Client: My target is a putative RNase H-like HicB family nuclease from Flavobacterium sp. 102.

Target sequence: MEKSNLKVIIEKTENGFSAYSKDYAGIYTAADNLRELKESIAEVIQHQVDFLIETNEPKKAKDLQNSEIVYVFDFKQFFSHYPVLNKSEFAKYAGISPSMFKQYTASKPVYISEDRVLKIQKGLHKLADDLRKVQFA

Starting nanobody, numbered sequentially: QVQLVESGGGLVRTGGSLRLSCAASGSISKHDPMKWYRQAPGLQREWIATIGEKHHSQYASSVEGRFTGSRENEETVYLYLNNLEPEDTAVYYCEVLVHRSRKSYWGQGTQVTVSS

Predicted structure:
């Protein structure tokens, strides 16, 4: 029995996130948040397995069904939605080394640990909270 | 419940173009991906496109560069078919996988016939 990894790339959309695979056609979904996205991608994978069985490709269906999902983030694409943010200054603000943050926002998607993703999120939320306190009157 | 209706098929000559549309009714979200498939006579149904946000549509290699999809709103997608060849003759279907209901829905299809 062989296992393979299914790389699933996560990108920011206007109102949430999308997930897709370059390894299998037809693997794409979107959701408002990452928890729902991961649930949705599991449903999409099962749907694709069923389609492959229906279209007489049972070896591909078995391979896909047995794949372990590896999520990678395209943070270059993510931060392109927020051009107002200077990347190196945001890294400092969030307590992330600029050199490590540069790796996260490189041209290819990379695996980023959950702890690092949460650190980015905390930095974004901290900035949002600080901005919300601004009063000009 | 969701209903899908494809339209825009017809007879065209080789090198011609068509615009297919898929209109959904019922409870769907902009996050529910809409896909295009086709089925030529005697062949299995073939996936040809998944229509996401404007930079995330996917296409089968057989149609990439010739077919372009767009999503006009939550309920409507288009598929622009350019430089059609006789091998593109098929019934074209759209599908949506609605995540809230965990069900997929299909339209009835629209016939595209490409003559030499």
């Amino acid at each position: 029995m062989e296992k393979s990894n299914l790389k699933v790339i996560i990108e920011k959309t206007e109102n949430g996130f999308s997930a897709y695979s370059k390894d299998y056609a037809g693997i794409y979904t979107a959701a408002d948040n990452l928890r729902e996205l991961k649930e949705s991608i599991a449903e999409v994978i099962q749907h694709q397995v069923d389609f492959l069985i229906e279209t007489n490709e049972p070896k591909k269906a078995k391979d896909l069904q047995n794949s372990e999902i590896v999520y990678v983030f395209d943070f270059k694409q993510f931060f392109s939605h927020y051009p107002v943010l200077n990347k190196s200054e945001f890294a400092k603000y969030a307590g992330i080394s600029p050199s490590m943050f540069k790796q996260y926002t490189a041209s290819k998607p990379v695996y980023i640990s959950e702890d690092r993703v949460l650190k980015i999120q905390k930095g974004l939320h901290k900035l949002a909270d600080d901005l919300r306190k601004v009063q000009f009157a | 419940q969701v209903q899908l209706v494809e339209s825009g098929g017809g007879l065209v000559r080789t090198g011609g173009s068509l615009r297919l549309s898929c209109a959904a009714s019922g409870s769907i979200s902009k996050h529910d991906p809409m896909k295009w498939y086709r089925q030529a006579p005697g062949l299995q149904r073939e996936w040809i496109a998944t229509i996401g946000e404007k930079h995330h549509s996917q296409y089968a290699s057989s149609v990439e560069g010739r077919f372009t999809g767009s999503r006009e709103n939550e309920e409507t997608v288009y598929l622009y078919l350019n430089n059609l060849e006789p091998e593109d003759t098929a019934v074209y279907y759209c599908e949506v996988l609605v995540h809230r209901s965990r069900k997929s829905y299909w339209g009835q299809g629209t016939q595209v016939t490409v003559s030499s």

Consultant: All the structures and binding effects we discuss are computed predictions, not measurements.

Client: Take L97R. In the nanobody's CDR3 loop, Leu97 rests against the target's Val44. Is the mutant's binding stronger or weaker?

Consultant: Weaker, by prediction, so Leu97 stays. The mutant has no reliable docked arrangement, but a long, charged side chain probably suits the hydrophobic Val44 poorly.

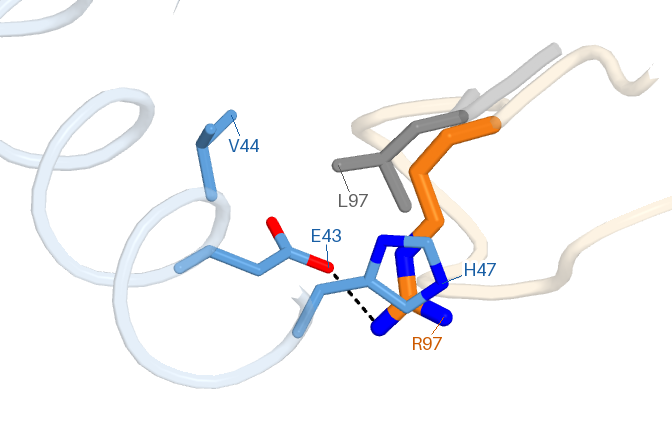
L97R near the target's Glu43, Val44 and His47, with the old side chain gray, the new one orange and target residues blue. The close-ups each come from a single predicted structure, whose polar contacts are dashed; the description keeps to bonds found in a majority of the models.

Client: His56, in CDR2, hydrogen bonds to the target's Glu11 and lies against Glu11, Tyr20 and Tyr28. What happens if I introduce H56F?

Consultant: Predicted binding increases, making this the best design so far. Phe56 gives up Glu11 but keeps both tyrosines, while the nanobody's Lys35 and Leu97 gain contacts with the target's Gly26 and His47, respectively. A nonpolar ring between tyrosines seems worth more than the hydrogen bond.

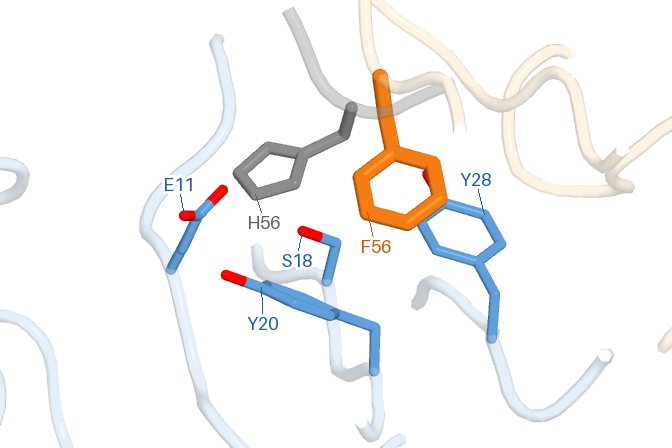
H56F with the target's Glu11, Tyr20 and Tyr28.

Client: Phe56 now sits against those tyrosines. Does F56I compromise recognition?

Consultant: Yes, predicted recognition suffers, so we keep Phe56. Isoleucine still reaches both tyrosines, but the nanobody's His99 loses a hydrogen bond to the target's Ser40. A branched side chain probably fits these rings less well than a flat one.

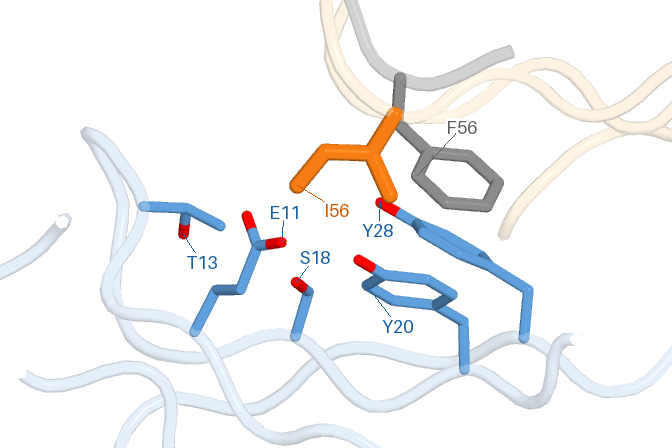
F56I with the target's Tyr20 and Tyr28.

Client: Lys30, in CDR1, touches the target's Asn15. I need something at least as good as the best design so far. Does K30R clear that bar?

Consultant: Yes, it roughly matches it in the predictions, though Lys30 stays. Arginine touches the same Asn15, so these two long, positive side chains appear interchangeable here.

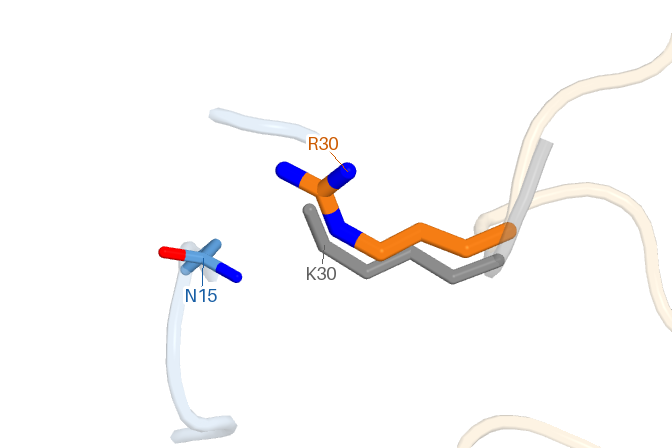
K30R beside the target's Asn15.

Client: Lys54, in CDR2, only grazes the target's Glu14. Does K54D make a weaker binder?

Consultant: No, a stronger one is predicted, and it becomes the best design so far. Asp54 nestles against the target's Thr13 and hydrogen bonds to the backbone of Glu14. Charge alone would favor lysine beside a glutamate, so the short side chain's fit against this loop probably matters more.

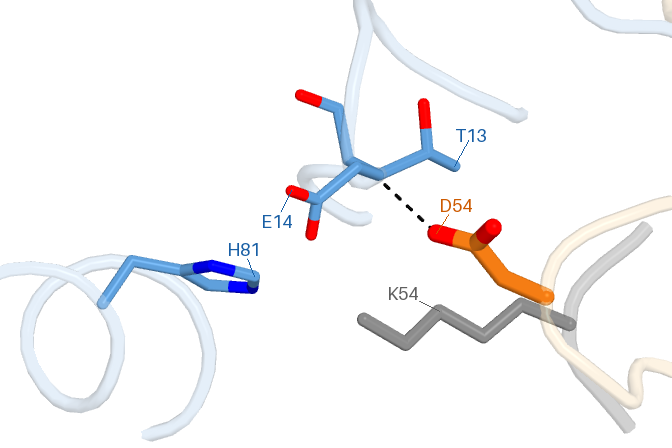
K54D near the target's Thr13 and Glu14.

Client: His31, in CDR1, covers the target's Ala30 and Ala31 and hydrogen bonds to Asp32. Is the H31A mutant stronger or weaker?

Consultant: The prediction is weaker, so His31 stays. Alanine merely brushes the target's Thr29 and Ala30 and cannot bond to Asp32. Losing both surface coverage and a polar partner likely explains it.

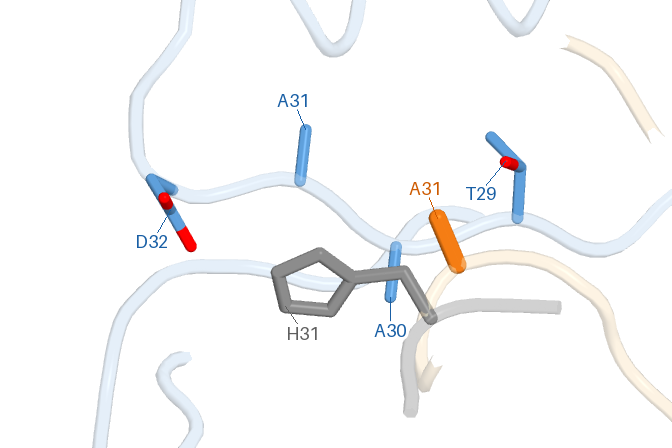
H31A with the target's Thr29, Ala30, Ala31 and Asp32.

Client: His99, in CDR3, hydrogen bonds to the target's Thr29 and Ser40. Suppose I introduce H99R. What happens to binding?

Consultant: Predicted binding stays put, and the change isn't kept. Arginine lies along the target's Glu36 and Ser40, bonding to the former's backbone and to the latter. That apparently just offsets the lost bond to Thr29.

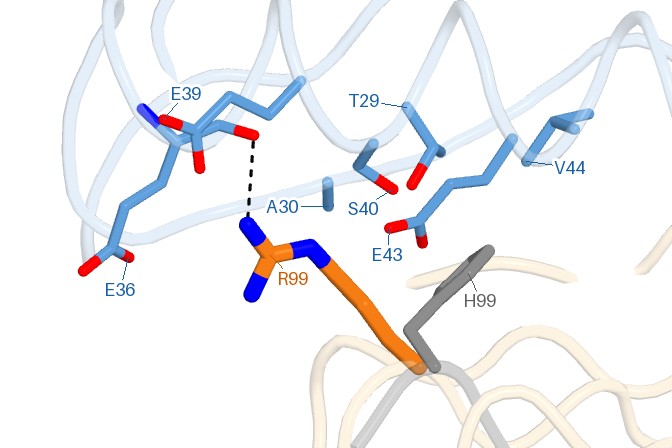
H99R near the target's Thr29, Glu36 and Ser40.

Client: Leu97 now touches the target's Val44 and His47. Does L97K compromise recognition?

Consultant: Yes, according to the predictions, so leucine remains. Lysine keeps both contacts, adding a salt bridge to the target's Glu43 and a hydrogen bond to His47. However, the nanobody's Glu95 loses its bond to His47, and His99 its bond to Thr29. Together with L97R, this suggests positive charge here disrupts more than it adds.

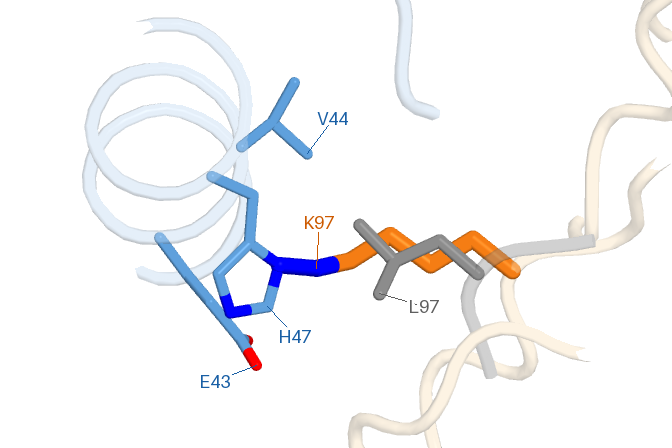
L97K with the target's Glu43, Val44 and His47.

Client: Consider H31N with F56R. His31 meets the target's Ala30, Ala31 and Asp32, and Phe56 meets Tyr20 and Tyr28. Does this mutant at least equal the best design so far?

Consultant: No, it is predicted to fall far short, and neither change is kept. Asn31 preserves histidine's contacts. Arg56 stays against both tyrosines, bonds to Tyr20 and forms a salt bridge with the target's Glu11. Nearby, the nanobody's Glu53 and Asp54 lose interactions with the target's Thr13, and Glu53 leaves Ala30. Arginine may unsettle CDR2, but neither change can be blamed separately.

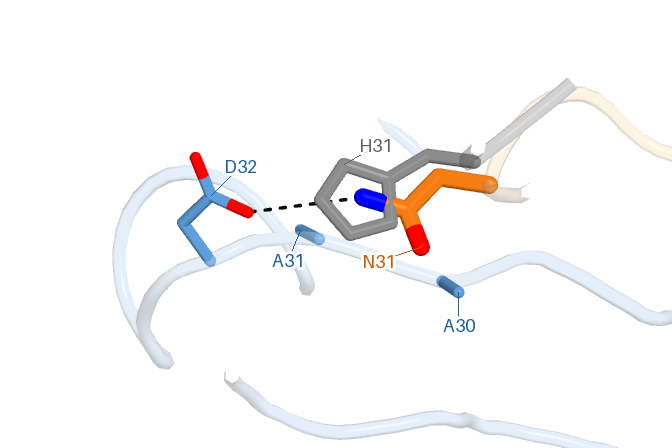
H31N, one of the paired changes, with the target's Ala30, Ala31 and Asp32.

Client: Gly52, in CDR2, makes only faint contact with the target's Tyr28. Does G52K weaken the binder?

Consultant: Yes, predicted binding is much weaker, so glycine stays. No dependable pose emerges. Glycine may let the loop approach Tyr28 so closely that a side chain has no room.

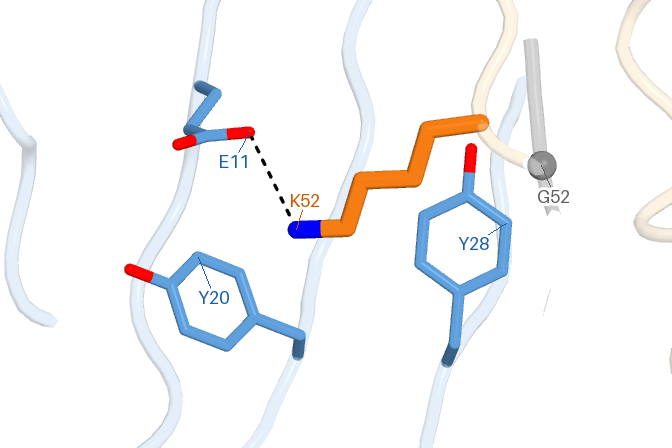
G52K near the target's Glu11, Tyr20 and Tyr28.

Client: What about the opposite charge, G52E, at that same glycine beside Tyr28? Stronger or weaker?

Consultant: Much weaker in the predictions, again with an uncertain placement, so it is dropped. Since both charges fare badly, size or backbone shape is the likelier problem.

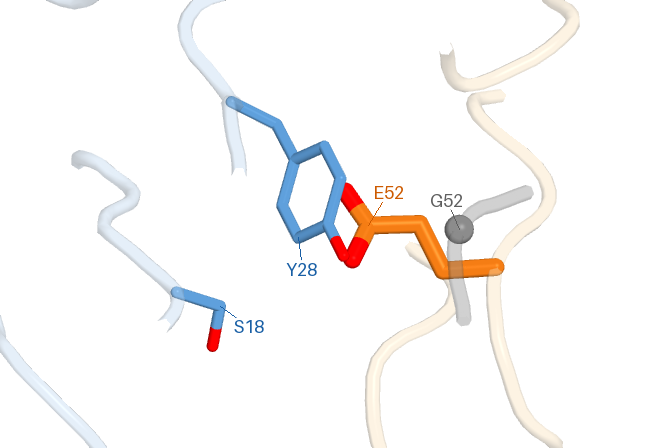
G52E, overlaid on the earlier design's pose, with the target's Ser18 and Tyr28.

Client: Back to His31, with its two target alanines and its bond to Asp32. What does H31I do to binding?

Consultant: Predicted binding decreases sharply, and we keep histidine. Isoleucine touches only the target's Ala30, and the nanobody's Asp54 loses contact with the target's Thr13. Hydrophobic bulk seems no substitute for histidine's shape and its bond to Asp32.

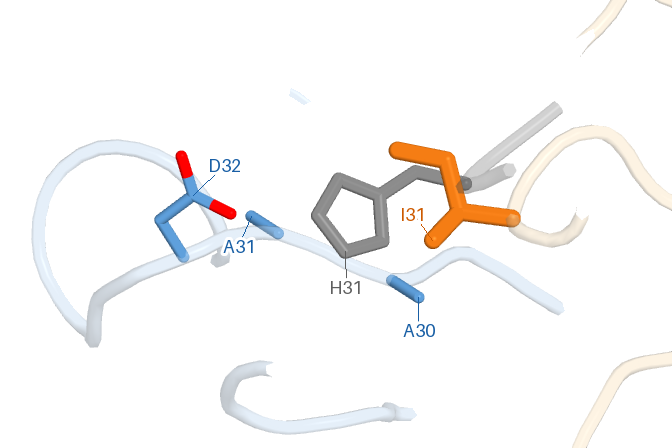
H31I with the target's Ala30, Ala31 and Asp32.

Client: G52W puts an aromatic ring where Gly52 skims the target's Tyr28. Does that compromise recognition?

Consultant: Yes, severely, by prediction, so it is dropped too. The complex cannot be placed with confidence. Tryptophan can stack on tyrosine, but probably lacks the space here.

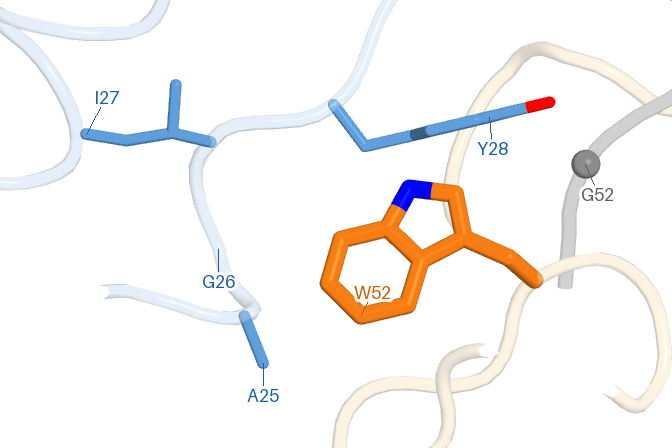
G52W near the target's Ala25, Gly26, Ile27 and Tyr28.

Client: Now E53R with R102W. Glu53, in CDR2, touches the target's Thr13 and Ala30, bonding to Thr13 and, through its backbone, Tyr28. Arg102, in CDR3, forms a salt bridge with the target's Glu43. Is this mutant at least as good as the best design so far?

Consultant: Yes, the predictions put it about level, but it isn't carried forward. Arg53 retains Tyr28 and Ala30, trading Thr13 for a bond to the target's Asn15 backbone and a salt bridge with Asp32. Trp102 lies across the target's Ser40, Glu43 and Val44. Meanwhile, the nanobody's His31 loses Ala30 and Asp32, and Asp54 shifts its bond from Glu14 to Thr13. Gains and losses may cancel, though each change's share is unknown.

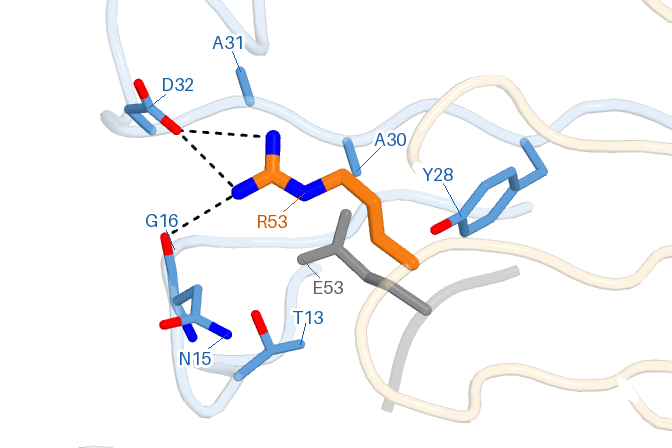
E53R, one of the paired changes, with the target's Thr13, Asn15, Tyr28, Ala30 and Asp32.

Client: Phe56 contacts the target's two tyrosines, and His99 bonds to Thr29 and Ser40. Does combining F56H and H99R make a weaker binder?

Consultant: Yes, a weaker one is expected, so neither is kept. His56 still touches both tyrosines, while Arg99 touches Ser40 and forms a salt bridge with the target's Glu36. H99R alone is about neutral and H56F is favorable, so losing phenylalanine is the likely cause.

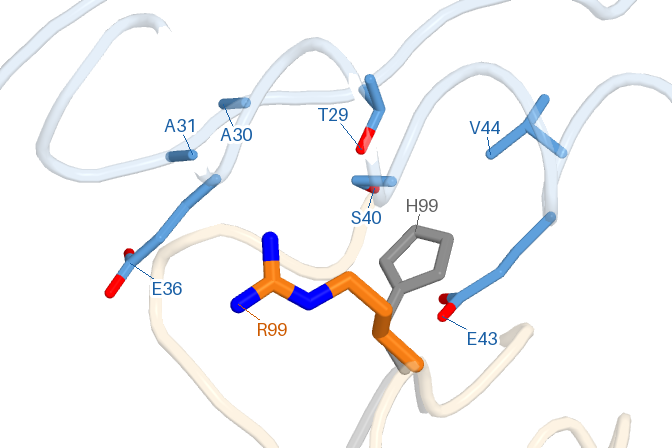
H99R, one of the paired changes, with the target's Thr29, Glu36 and Ser40.

Client: G52F puts a smaller ring than tryptophan's at the glycine grazing the target's Tyr28. Stronger or weaker?

Consultant: Far weaker, the predictions say, with no trustworthy pose, so Gly52 stays. Charged and aromatic replacements fare alike, suggesting a need for glycine's tiny size or backbone freedom.

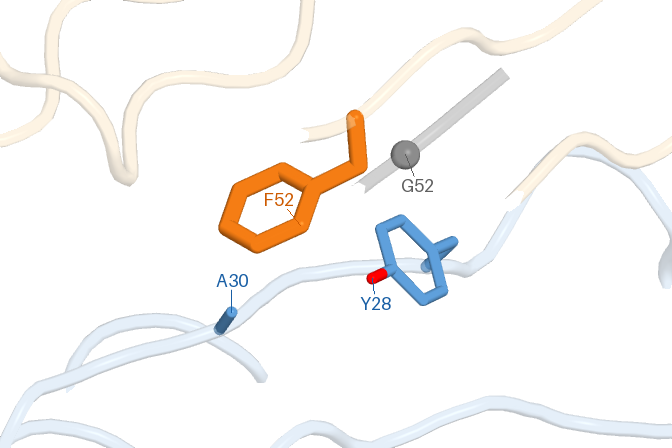
G52F near the target's Tyr28 and Ala30.

Client: Suppose I revisit F56I, now with Asp54 present and Phe56 still against the target's Tyr20 and Tyr28. What happens?

Consultant: Predicted binding decreases, this time greatly, so phenylalanine stays. Isoleucine again touches both tyrosines. The nanobody's Gln58 gains a bond to the target's Ile27 backbone, while Glu53 loses contact with Ala30. This supports a preference for a flat ring, though the contacts don't explain the larger drop.

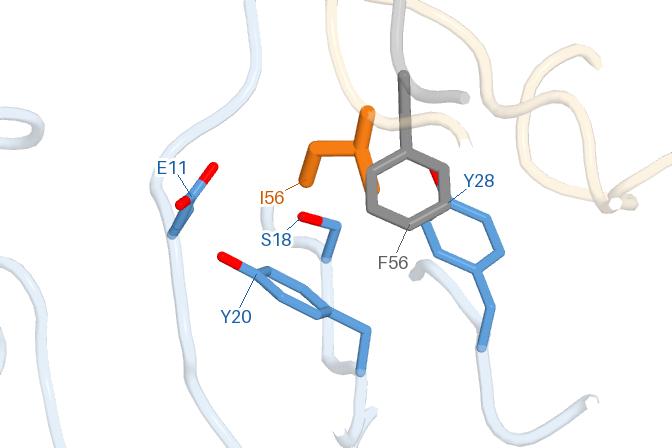
F56I in the Asp54 design, with the target's Tyr20 and Tyr28.

Client: Take L97Y with H99P. Leu97 touches the target's Val44 and His47, and His99 bonds to Thr29 and Ser40. Does the pair compromise recognition?

Consultant: No, predicted recognition improves, and both changes are kept. Tyr97 spans the target's Glu43, Val44 and His47, while Pro99 gives up the hydrogen bonds and settles against Ser40, Glu43 and Val44. The two uncharged rings probably cover this helix better, and proline may stiffen CDR3, but neither can be credited alone.

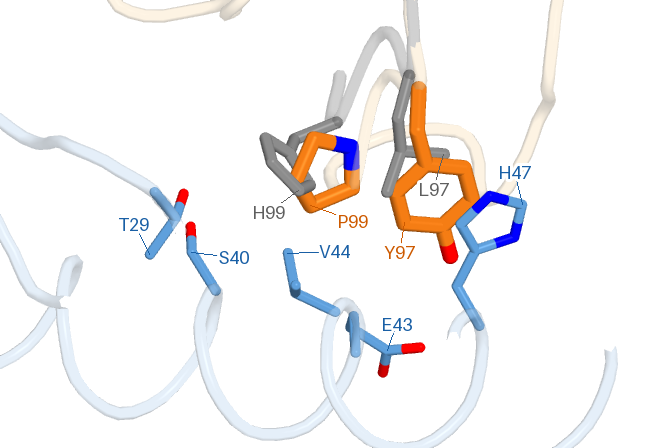
L97Y and H99P with the target's Thr29, Ser40, Glu43, Val44 and His47.

Client: Which design is best overall?

Consultant: That last one, carrying K54D, H56F, L97Y and H99P. It is predicted to bind far better than the start, with a confidently modelled interface.

Final sequence: QVQLVESGGGLVRTGGSLRLSCAASGSISKHDPMKWYRQAPGLQREWIATIGEDHFSQYASSVEGRFTGSRENEETVYLYLNNLEPEDTAVYYCEVYVPRSRKSYWGQGTQVTVSS

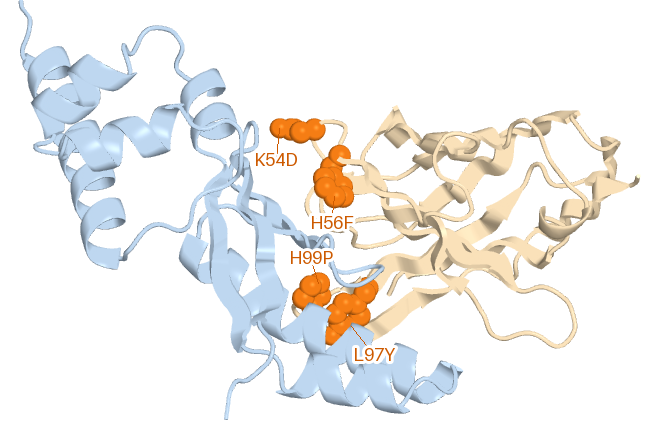
The whole final complex, with the target pale blue, the nanobody pale orange and the changed side chains as orange spheres.

Client: So what does this target want from a binder?

Consultant: The predictions favor close fit over added charge. On the target's strands, they favor phenylalanine at nanobody position 56 against Tyr20 and Tyr28, glycine at 52 beside Tyr28, and histidine at 31 covering Ala30 and Ala31 while bonding to Asp32. The target's Thr13 and Glu14 suit a short aspartate at 54. On the helix around Val44, the favored pair is tyrosine at 97 and proline at 99.

The nanobody's Lys35, Gln58 and Glu95 add hydrogen bonds, and framework residues Tyr37, Gln44 and Trp47 add contact, but their preferences are untested. Position 30 accepts lysine or arginine, and 53 and 102 tolerate arginine and tryptophan together.

The predictions argue against bulky or charged residues at 52, positive charge at 97, alanine or isoleucine at 31, and isoleucine or histidine at 56. Don't trust a new salt bridge by itself: no mutant that gains one here is predicted to bind better.